Q: What is the target, and where does the binder sit?

A: It is a phage tail assembly chaperone from Aeromonas, possibly just one domain of it. The binder, a nanobody, sits against a helical face and its neighboring loops. All structures and binding outcomes here are predictions, with no experimental measurements behind them.

Q: Here is the target: MNNIDWSQKITPSMRAAEIAKSVRALRDSKLSESGWLVERHRDELEHLTSTALSAEQYVELQAYRQQLRDWPEQPGWPNIEMPSPPDWLALLLK

And here is the starting nanobody: QVQLQESGGGLVQAGGSLRLSCAASGNIFNIIEMGWYRQAPGKEREFVASIFSLGGTYYADSVKGRFTISRDNAKNTVYLQMNSLKPEDTAVYYCAVLVYTGSGDFPFQDYWGQGTQVTVSS

Modelled complex:
Amino acid sequence: MNNIDWSQKITPSMRAAEIAKSVRALRDSKLSESGWLVERHRDELEHLTSTALSAEQYVELQAYRQQLRDWPEQPGWPNIEMPSPPDWLALLLK
Amino acid sequence: QVQLQESGGGLVQAGGSLRLSCAASGNIFNIIEMGWYRQAPGKEREFVASIFSLGGTYYADSVKGRFTISRDNAKNTVYLQMNSLKPEDTAVYYCAVLVYTGSGDFPFQDYWGQGTQVTVSS
């Protein structure tokens, strides 16, 4: 197969802009799907109840979410790897 | 892995219409772009139309105003409505998708269908 190059069929800048929008939307969905865990943890702490996430897990969650927020600002974006969630989060959100 | 199943090709008189469908299955959550390409005998495969996950659509100049691409997100299916068909539209039409894989040096992967024949008689 002699591929038609995906990057060359509309103007390169138009296609790049569409791809960037879509990849940002994928990032936004990762923030959205994990946000309830932040809200629950903060609510649990405010009410002085035991927390479902350990303090270490909560730190990892917040670090992951910050990596997601910073990701579109990294050199080479969107052509770079998306930040990976901590393993326990990946299993939980399955 | 994304699997694509095309349908809707056939024989039609010039001036007629056909609608192509392409159903995507498998790991479909990160599809960025779905589109149609065509290849006539002895010619290079060429872009026809594409639709991006957020709704942007693009067409080759040769089909603008005659072809319409659309997507049914519930069915993960892309359609190509082909109106005012001309003999020069005769080709094998291929569905293709671009997926964001999120890993590796180039975190995108394309997948292609097997193609469906469209023949426009004069």
């Amino acid at each position: 197969m002699n591929n038609i190059d995906w990057s060359q069929k509309i103007t390169p800048s138009m296609r790049a802009a569409e791809i960037a929008k879509s990849v940002r939307a994928l990032r936004d969905s990762k923030l959205s799907e994990s946000g309830w865990l932040v809200e629950r943890h903060r609510d649990e702490l405010e009410h002085l109840t035991s927390t479902a996430l350990s303090a270490e897990q909560y730190v990892e969650l917040q670090a992951y979410r910050q990596q997601l927020r910073d990701w579109p600002e990294q050199p080479g974006w969107p052509n770079i790897e998306m930040p990976s969630p901590p393993d326990w989060l990946a299993l939980l959100l399955k | 892995q994304v699997q694509l199943q095309e349908s809707g090709g056939g024989l039609v008189q010039a001036g007629g219409s056909l609608r192509l469908s392409c159903a995507a299955s498998g790991n479909i959550f990160n599809i960025i772009e779905m589109g149609w390409y065509r290849q006539a005998p002895g010619k290079e495969r060429e872009f026809v139309a594409s639709i991006f996950s957020l709704g942007g659509t693009y067409y080759a100049d040769s089909v603008k105003g005659r072809f319409t691409i659309s997507r049914d997100n519930a069915k993960n299916t892309v359609y190509l409505q082909m109106n005012s068909l001309k003999p020069e539209d005769t080709a094998v039409y291929y569905c293709a998708v671009l997926v964001y894989t999120g890993s590796g040096d180039f975190p995108f992967q394309d997948y292609w269908g097997q193609g469906t024949q469209v023949t426009v008689s004069s």

Numbering each chain sequentially, without an antibody scheme, how do they meet?

A: The nanobody's CDR1 and CDR2 loops cover the target helix running through Arg15, Glu18, Ile19 and Ser22, while CDR3 reaches the target loop from Asn79 to Met82. Every swap is in the nanobody, and each design is built on and compared with the running best, initially this starting sequence.

Q: Gly102 in CDR3 makes a backbone hydrogen bond with target Met82, while Asp110 has no steady contact. What do Gly102Gln and Asp110Thr do?

A: The pair is predicted to be tolerated. Gln102 only grazes the target and Thr110 stays clear. The backbone bond disappears, so it seems dispensable. The running best stands.

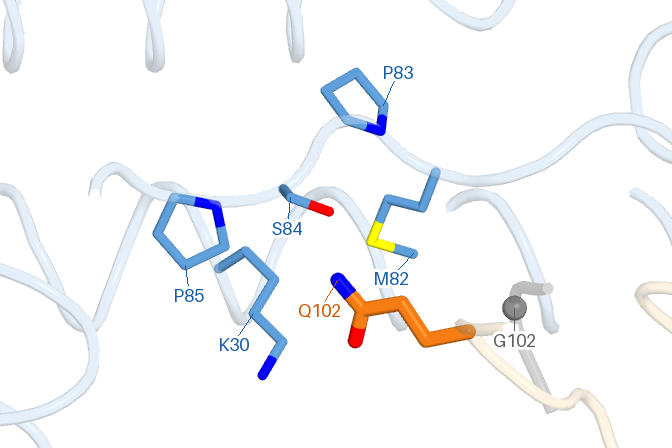
Gly102Gln near target Lys30 and Met82, with the old side chain gray, the new one orange and target residues blue. Here and below, any dashes link polar atoms that lie close in one sampled model; some don't hold up in repeat predictions, and the text doesn't count them.

Q: Tyr58 in CDR2 lies against target Ile10, Met14 and Glu18, hydrogen bonding to the glutamate. Pro107 in CDR3 rests on target Asn79 and Ile80. What about Tyr58Phe with Pro107Arg?

A: This design is predicted to be damaging and is dropped. Phe58 loses the hydrogen bond and the Ile10 contact, while Arg107 extends to target Glu81. The missing hydroxyl or the loss of proline's rigidity could be responsible.

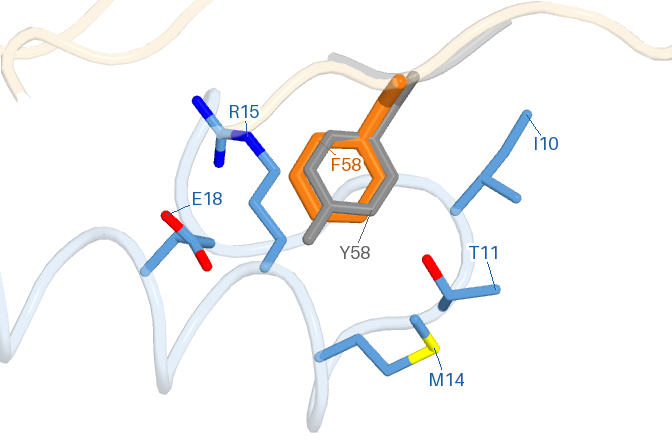
Tyr58Phe beside target Ile10, Met14 and Glu18.

Q: And Tyr58Phe with Phe108Ile? Phe108 in CDR3 contacts target Ile19, Val23 and Asn79.

A: That combination is predicted to be advantageous, and both swaps enter the running best. Phe58 retains Ile10, Met14 and Glu18. Ile108 lies against target Pro78 and Asn79, with its backbone hydrogen bonding to Asn79. The smaller side chain may seat CDR3 better, though neither swap is isolated. Suspicion for the previous design shifts toward Arg107.

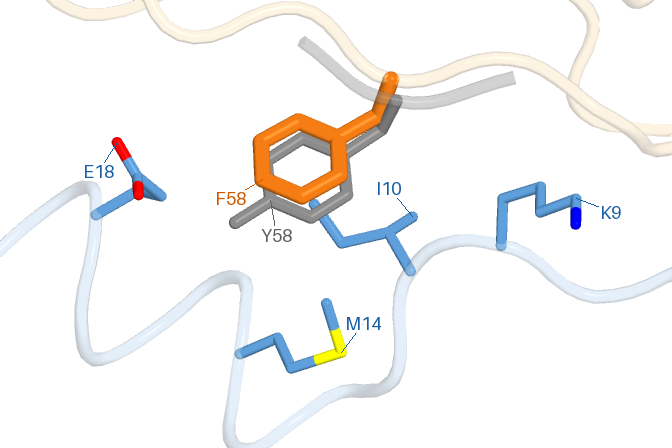
Tyr58Phe with target Lys9, Ile10, Met14 and Glu18.

Q: Phe106 in CDR3 now leans on target Asn79. How does Phe106Leu fare?

A: It is predicted to be tolerated, but is not kept. Leucine makes the same contact, suggesting that a ring is unnecessary.

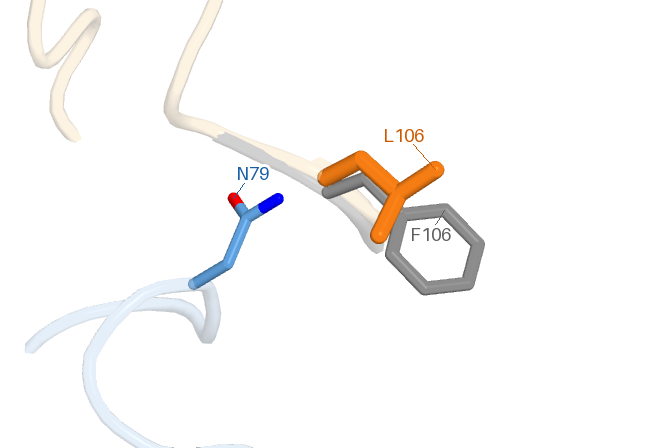
Phe106Leu next to target Asn79.

Q: In CDR3, Leu98 touches target Ile19. Tyr100 nestles among target Val23, Leu26, Trp71 and Met82, hydrogen bonding to the backbone of Ile80 and Met82. What happens with Leu98Asn and Tyr100Arg?

A: They are predicted to be severely damaging and are discarded. The pose shifts, and Asn98 merely brushes target Arg15. Arg100 hydrogen bonds to Asn79 but retains only Val23 from the old pocket. Polar groups probably suit these hydrophobic surfaces poorly.

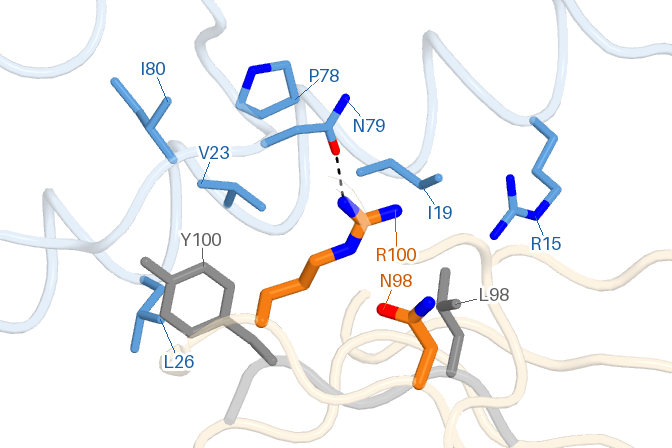
Tyr100Arg and Leu98Asn near target Arg15, Ile19, Val23 and Asn79.

Q: Phe58 covers target Ile10, Met14 and Glu18, and Phe106 meets Asn79. What about Phe58Leu with Phe106Tyr?

A: Despite a shifted pose, the design is predicted to be tolerated. Leu58 meets target Met14 and Arg15, and Tyr106 hardly reaches Asn79. Both positions appear adaptable, but the running best is unchanged.

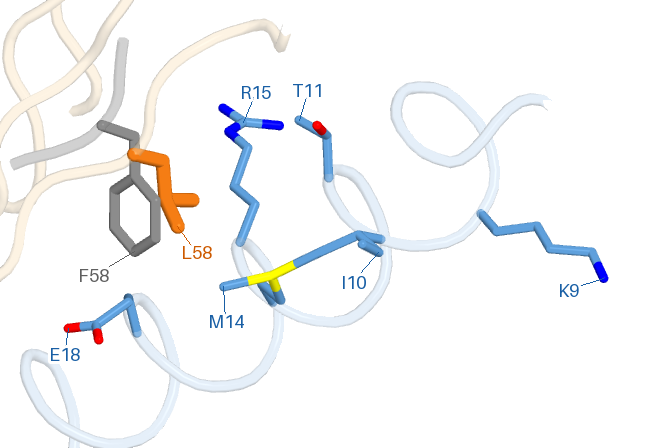
Phe58Leu near target Ile10, Met14 and Arg15.

Q: Leu54 in CDR2 touches target Lys21 and Ala25, and Tyr100 has its pocket and hydrogen bonds. How do Leu54Phe and Tyr100Phe compare?

A: Both together are predicted to be tolerated, and neither is adopted. Phe54 keeps only Ala25. Phe100 cannot make the hydroxyl's bonds but preserves the pocket contacts, so the ring probably matters more.

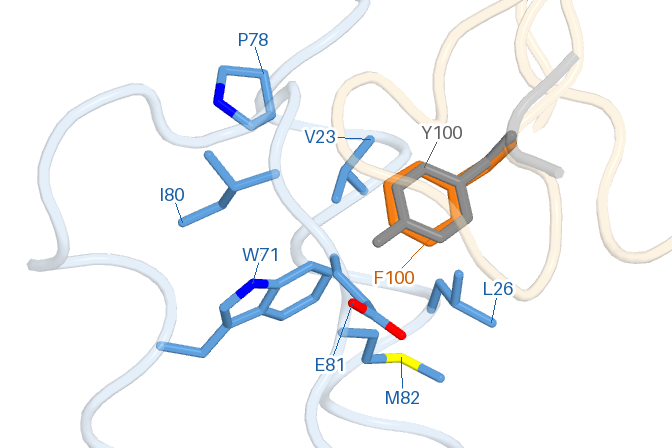
Tyr100Phe among target Val23, Leu26, Trp71 and Met82.

Q: Ile32 in CDR1 sits on target Ile19 and Ser22, and Ile108 on Pro78 and Asn79. What comes of Ile32Leu with Ile108Tyr?

A: The swaps are predicted to be damaging and are set aside. Leu32 loses Ile19, although Tyr108 reaches it and hydrogen bonds to Asn79 and the Pro78 backbone. Those bonds may not make up for a poorer fit at either position.

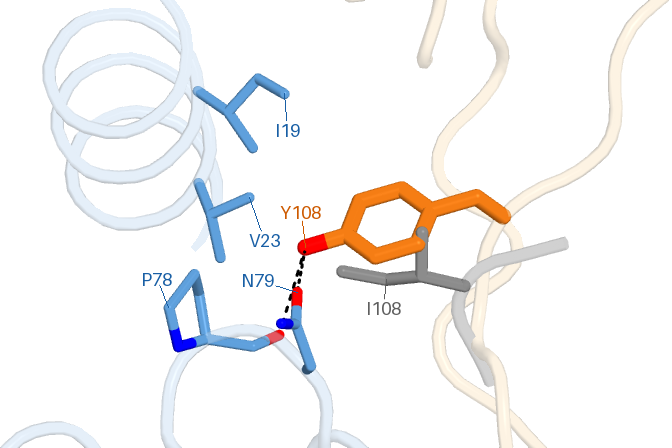
Ile108Tyr near target Ile19, Pro78 and Asn79.

Q: Phe52 in CDR2 contacts target Ile10, Arg15 and Glu18. What does Phe52Trp do?

A: Tryptophan is predicted to be tolerated. It holds those contacts and adds target Ile19, so there seems to be room but little to gain. Phe52 stays.

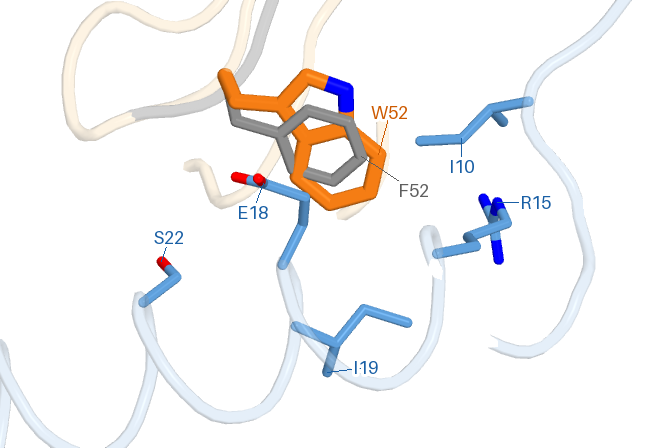
Phe52Trp with target Ile10, Arg15, Glu18 and Ile19.

Q: Asn30 in CDR1 touches target Leu26, and Phe58 still spans Ile10, Met14 and Glu18. What about Asn30Ser with Phe58Leu?

A: This pairing is predicted to be tolerated and is not carried forward. Ser30 still meets Leu26, while Leu58 settles on target Ile10 and Arg15. Leucine again appears an adequate substitute for that ring.

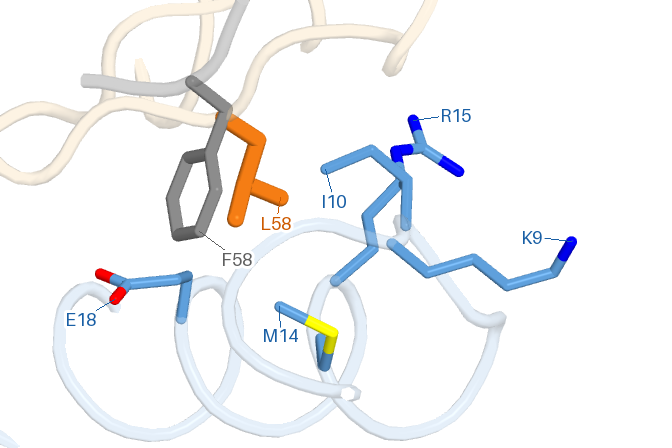
Phe58Leu beside target Ile10 and Arg15.

Q: Gly104 in CDR3 grazes target Glu81, while Ile108 holds Pro78 and Asn79. How do Gly104Asn and Ile108Val fare?

A: They are predicted to be highly damaging, so the running best stands. Asn104 still only grazes Glu81. Val108 loses the backbone bond and most of its grip, and nanobody Phe106 leaves Asn79. Valine may be too short, or the loop may need glycine's flexibility.

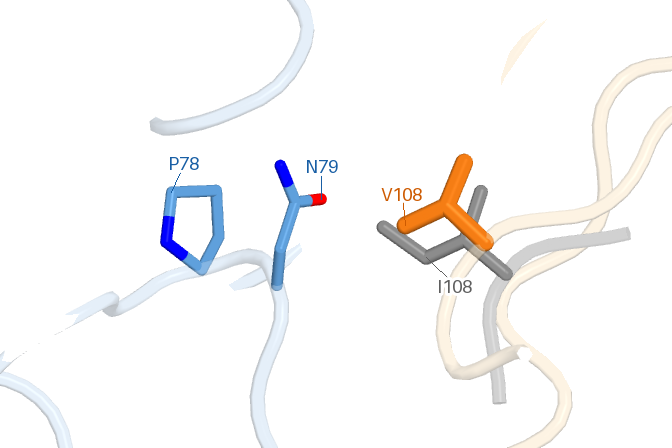
Ile108Val near target Pro78 and Asn79, with the old binder laid onto the new pose.

Q: What about Ile32Ser alone, where the isoleucine covers target Ile19 and Ser22?

A: This single swap is predicted to be severely damaging and is rejected. No reliable pose emerges, so new contacts cannot be read. A small polar side chain presumably leaves Ile19 poorly covered.

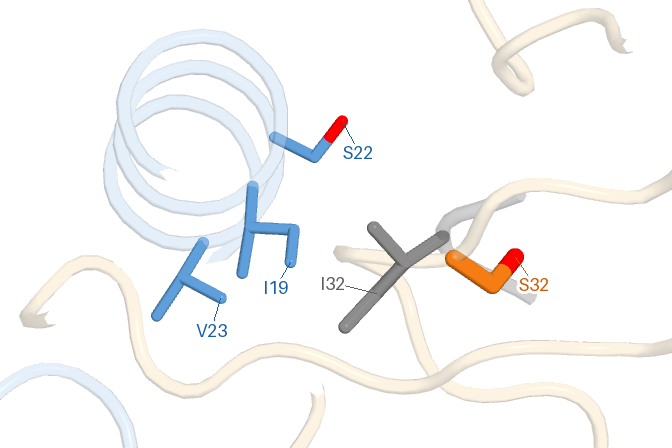
Ile32Ser laid onto the earlier design's pose, near target Ile19, Ser22 and Val23.

Q: With Leu98 on target Ile19 and Tyr100 in the pocket by Trp71, what do Leu98Phe and Tyr100Leu do?

A: The design is predicted to be very damaging and is dropped. Its placement on the target is uncertain. Hydrophobicity alone seems insufficient: Phe98 may crowd the interface, or Leu100 may underfill the pocket.

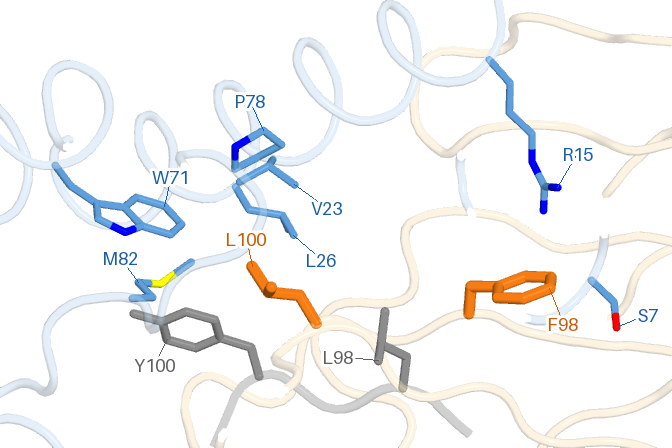
Tyr100Leu and Leu98Phe with target Arg15, Val23, Leu26 and Trp71.

Q: And Leu98Ile with Pro107Thr, starting from leucine on target Ile19 and proline on Asn79 and Ile80?

A: These are predicted to be strongly damaging and are not kept. Ile98 meets target Arg15 instead of Ile19, Thr107 scarcely touches Asn79, and nanobody Phe106 loses Asn79. Either the altered branching or the missing proline could unsettle CDR3.

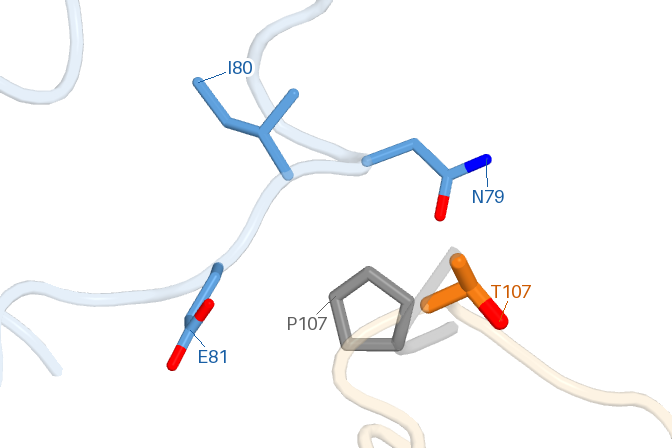
Pro107Thr near target Asn79, Ile80 and Glu81.

Q: Tyr59 in CDR2 lightly brushes target Lys9. What does Tyr59Asp change?

A: It is predicted to be tolerated, and the running best stays. Asp59 only skims target Ser7, Gln8 and Lys9, probably too loosely for its charge to help.

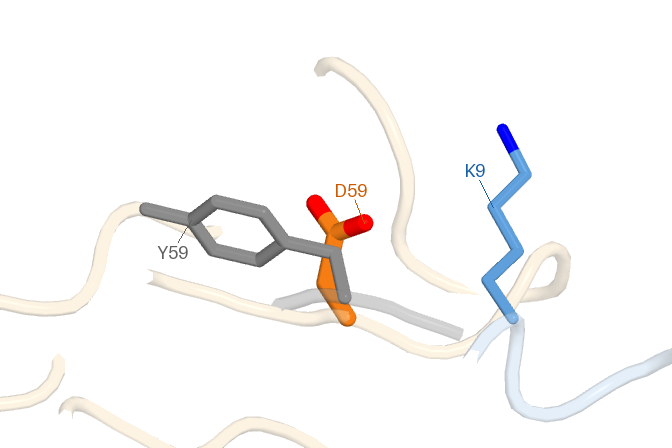
Tyr59Asp beside target Lys9.

Q: Gly56 in CDR2 has no steady contact, and Gly102 just reaches target Glu81. What about Gly56Ser with Gly102Arg?

A: The pair is predicted to be advantageous, and both join the running best. Ser56 hydrogen bonds to target Glu18, while Arg102 only grazes Glu81 and Pro85. Giving the glutamate a hydroxyl partner is a plausible reason, but the swaps' effects cannot be separated.

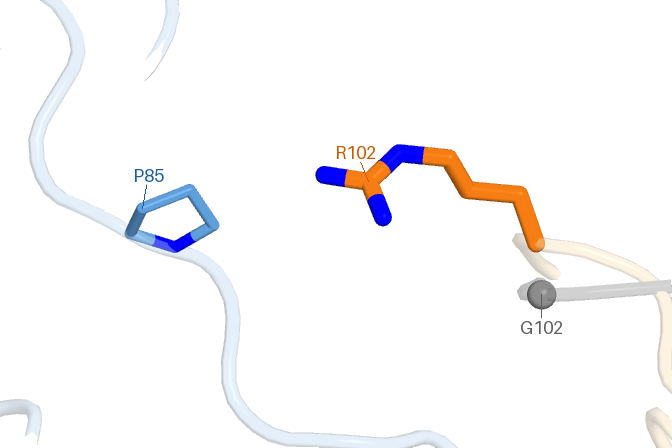
Gly102Arg near target Pro85.

Q: Thr57 in CDR2 hydrogen bonds to the backbone of target Trp6, and Ser103 in CDR3 has no lasting contact. How do Thr57Ile and Ser103Thr fare?

A: They are predicted to be tolerated and are left out. Neither new residue engages the target steadily, and nanobody Arg102 comes near the like-charged target Lys30. The Trp6 bond appears expendable.

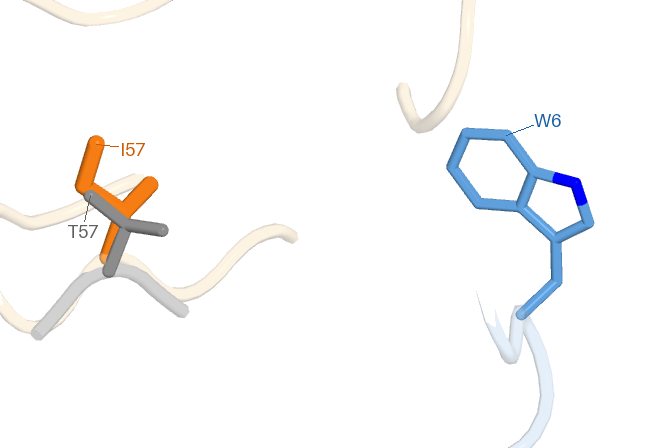
Thr57Ile near target Trp6.

Q: Asn30 still touches target Leu26. What does Asn30Tyr do?

A: On its own it is predicted to be advantageous, and it is kept. Tyr30 lies against target Ser22 and Leu26 and hydrogen bonds to the Ser22 backbone, while nanobody Ile32 gains target Val23. The ring probably covers the helix more fully than asparagine or serine.

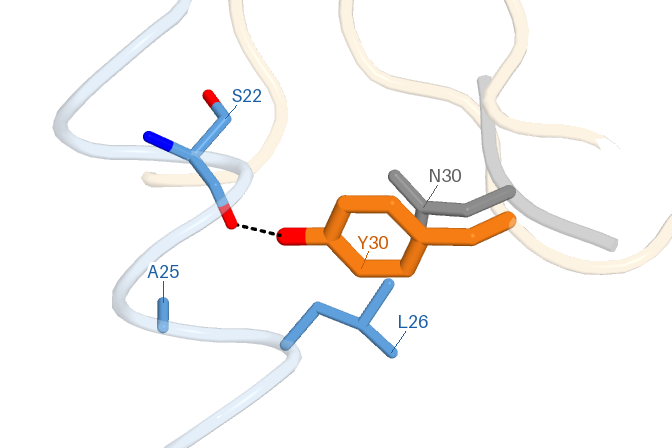
Asn30Tyr with target Ser22, Ala25 and Leu26.

Q: Which design is best overall?

A: The one carrying Asn30Tyr, Gly56Ser, Tyr58Phe, Gly102Arg and Phe108Ile. It is predicted to be strongly advantageous over the start, with a confidently modelled interface.

Its sequence is: QVQLQESGGGLVQAGGSLRLSCAASGNIFYIIEMGWYRQAPGKEREFVASIFSLGSTFYADSVKGRFTISRDNAKNTVYLQMNSLKPEDTAVYYCAVLVYTRSGDFPIQDYWGQGTQVTVSS

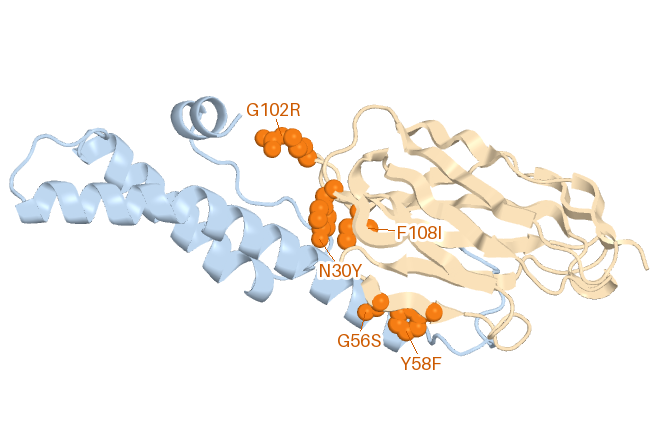
The final complex, with the target pale blue, the binder pale orange and side chains that differ from the start as orange spheres.

Q: What does this target want from a binder?

A: The predictions favor well-fitted hydrophobic cover for its helix: nanobody Ile32 and Leu98 on target Ile19, Tyr30 on Ser22 and Leu26, and an aromatic ring at position 100 among Val23, Leu26, Trp71 and Met82. They favor Pro107 and Ile108 against the target loop around Asn79. The evidence for positions 98, 100, 107 and 108 comes only from paired swaps.

In the modelled polar contacts, nanobody Glu33 forms a salt bridge with target Arg15, and Ser53 and Ser56 hydrogen bond to target Ser22 and Glu18. Nanobody positions 52, 54, 58 and 106 accept other sizable hydrophobic side chains.

The predictions argue against a small polar residue at position 32 and, less directly, against replacing Leu98 or Pro107, removing the ring at 100, or putting valine or tyrosine at 108.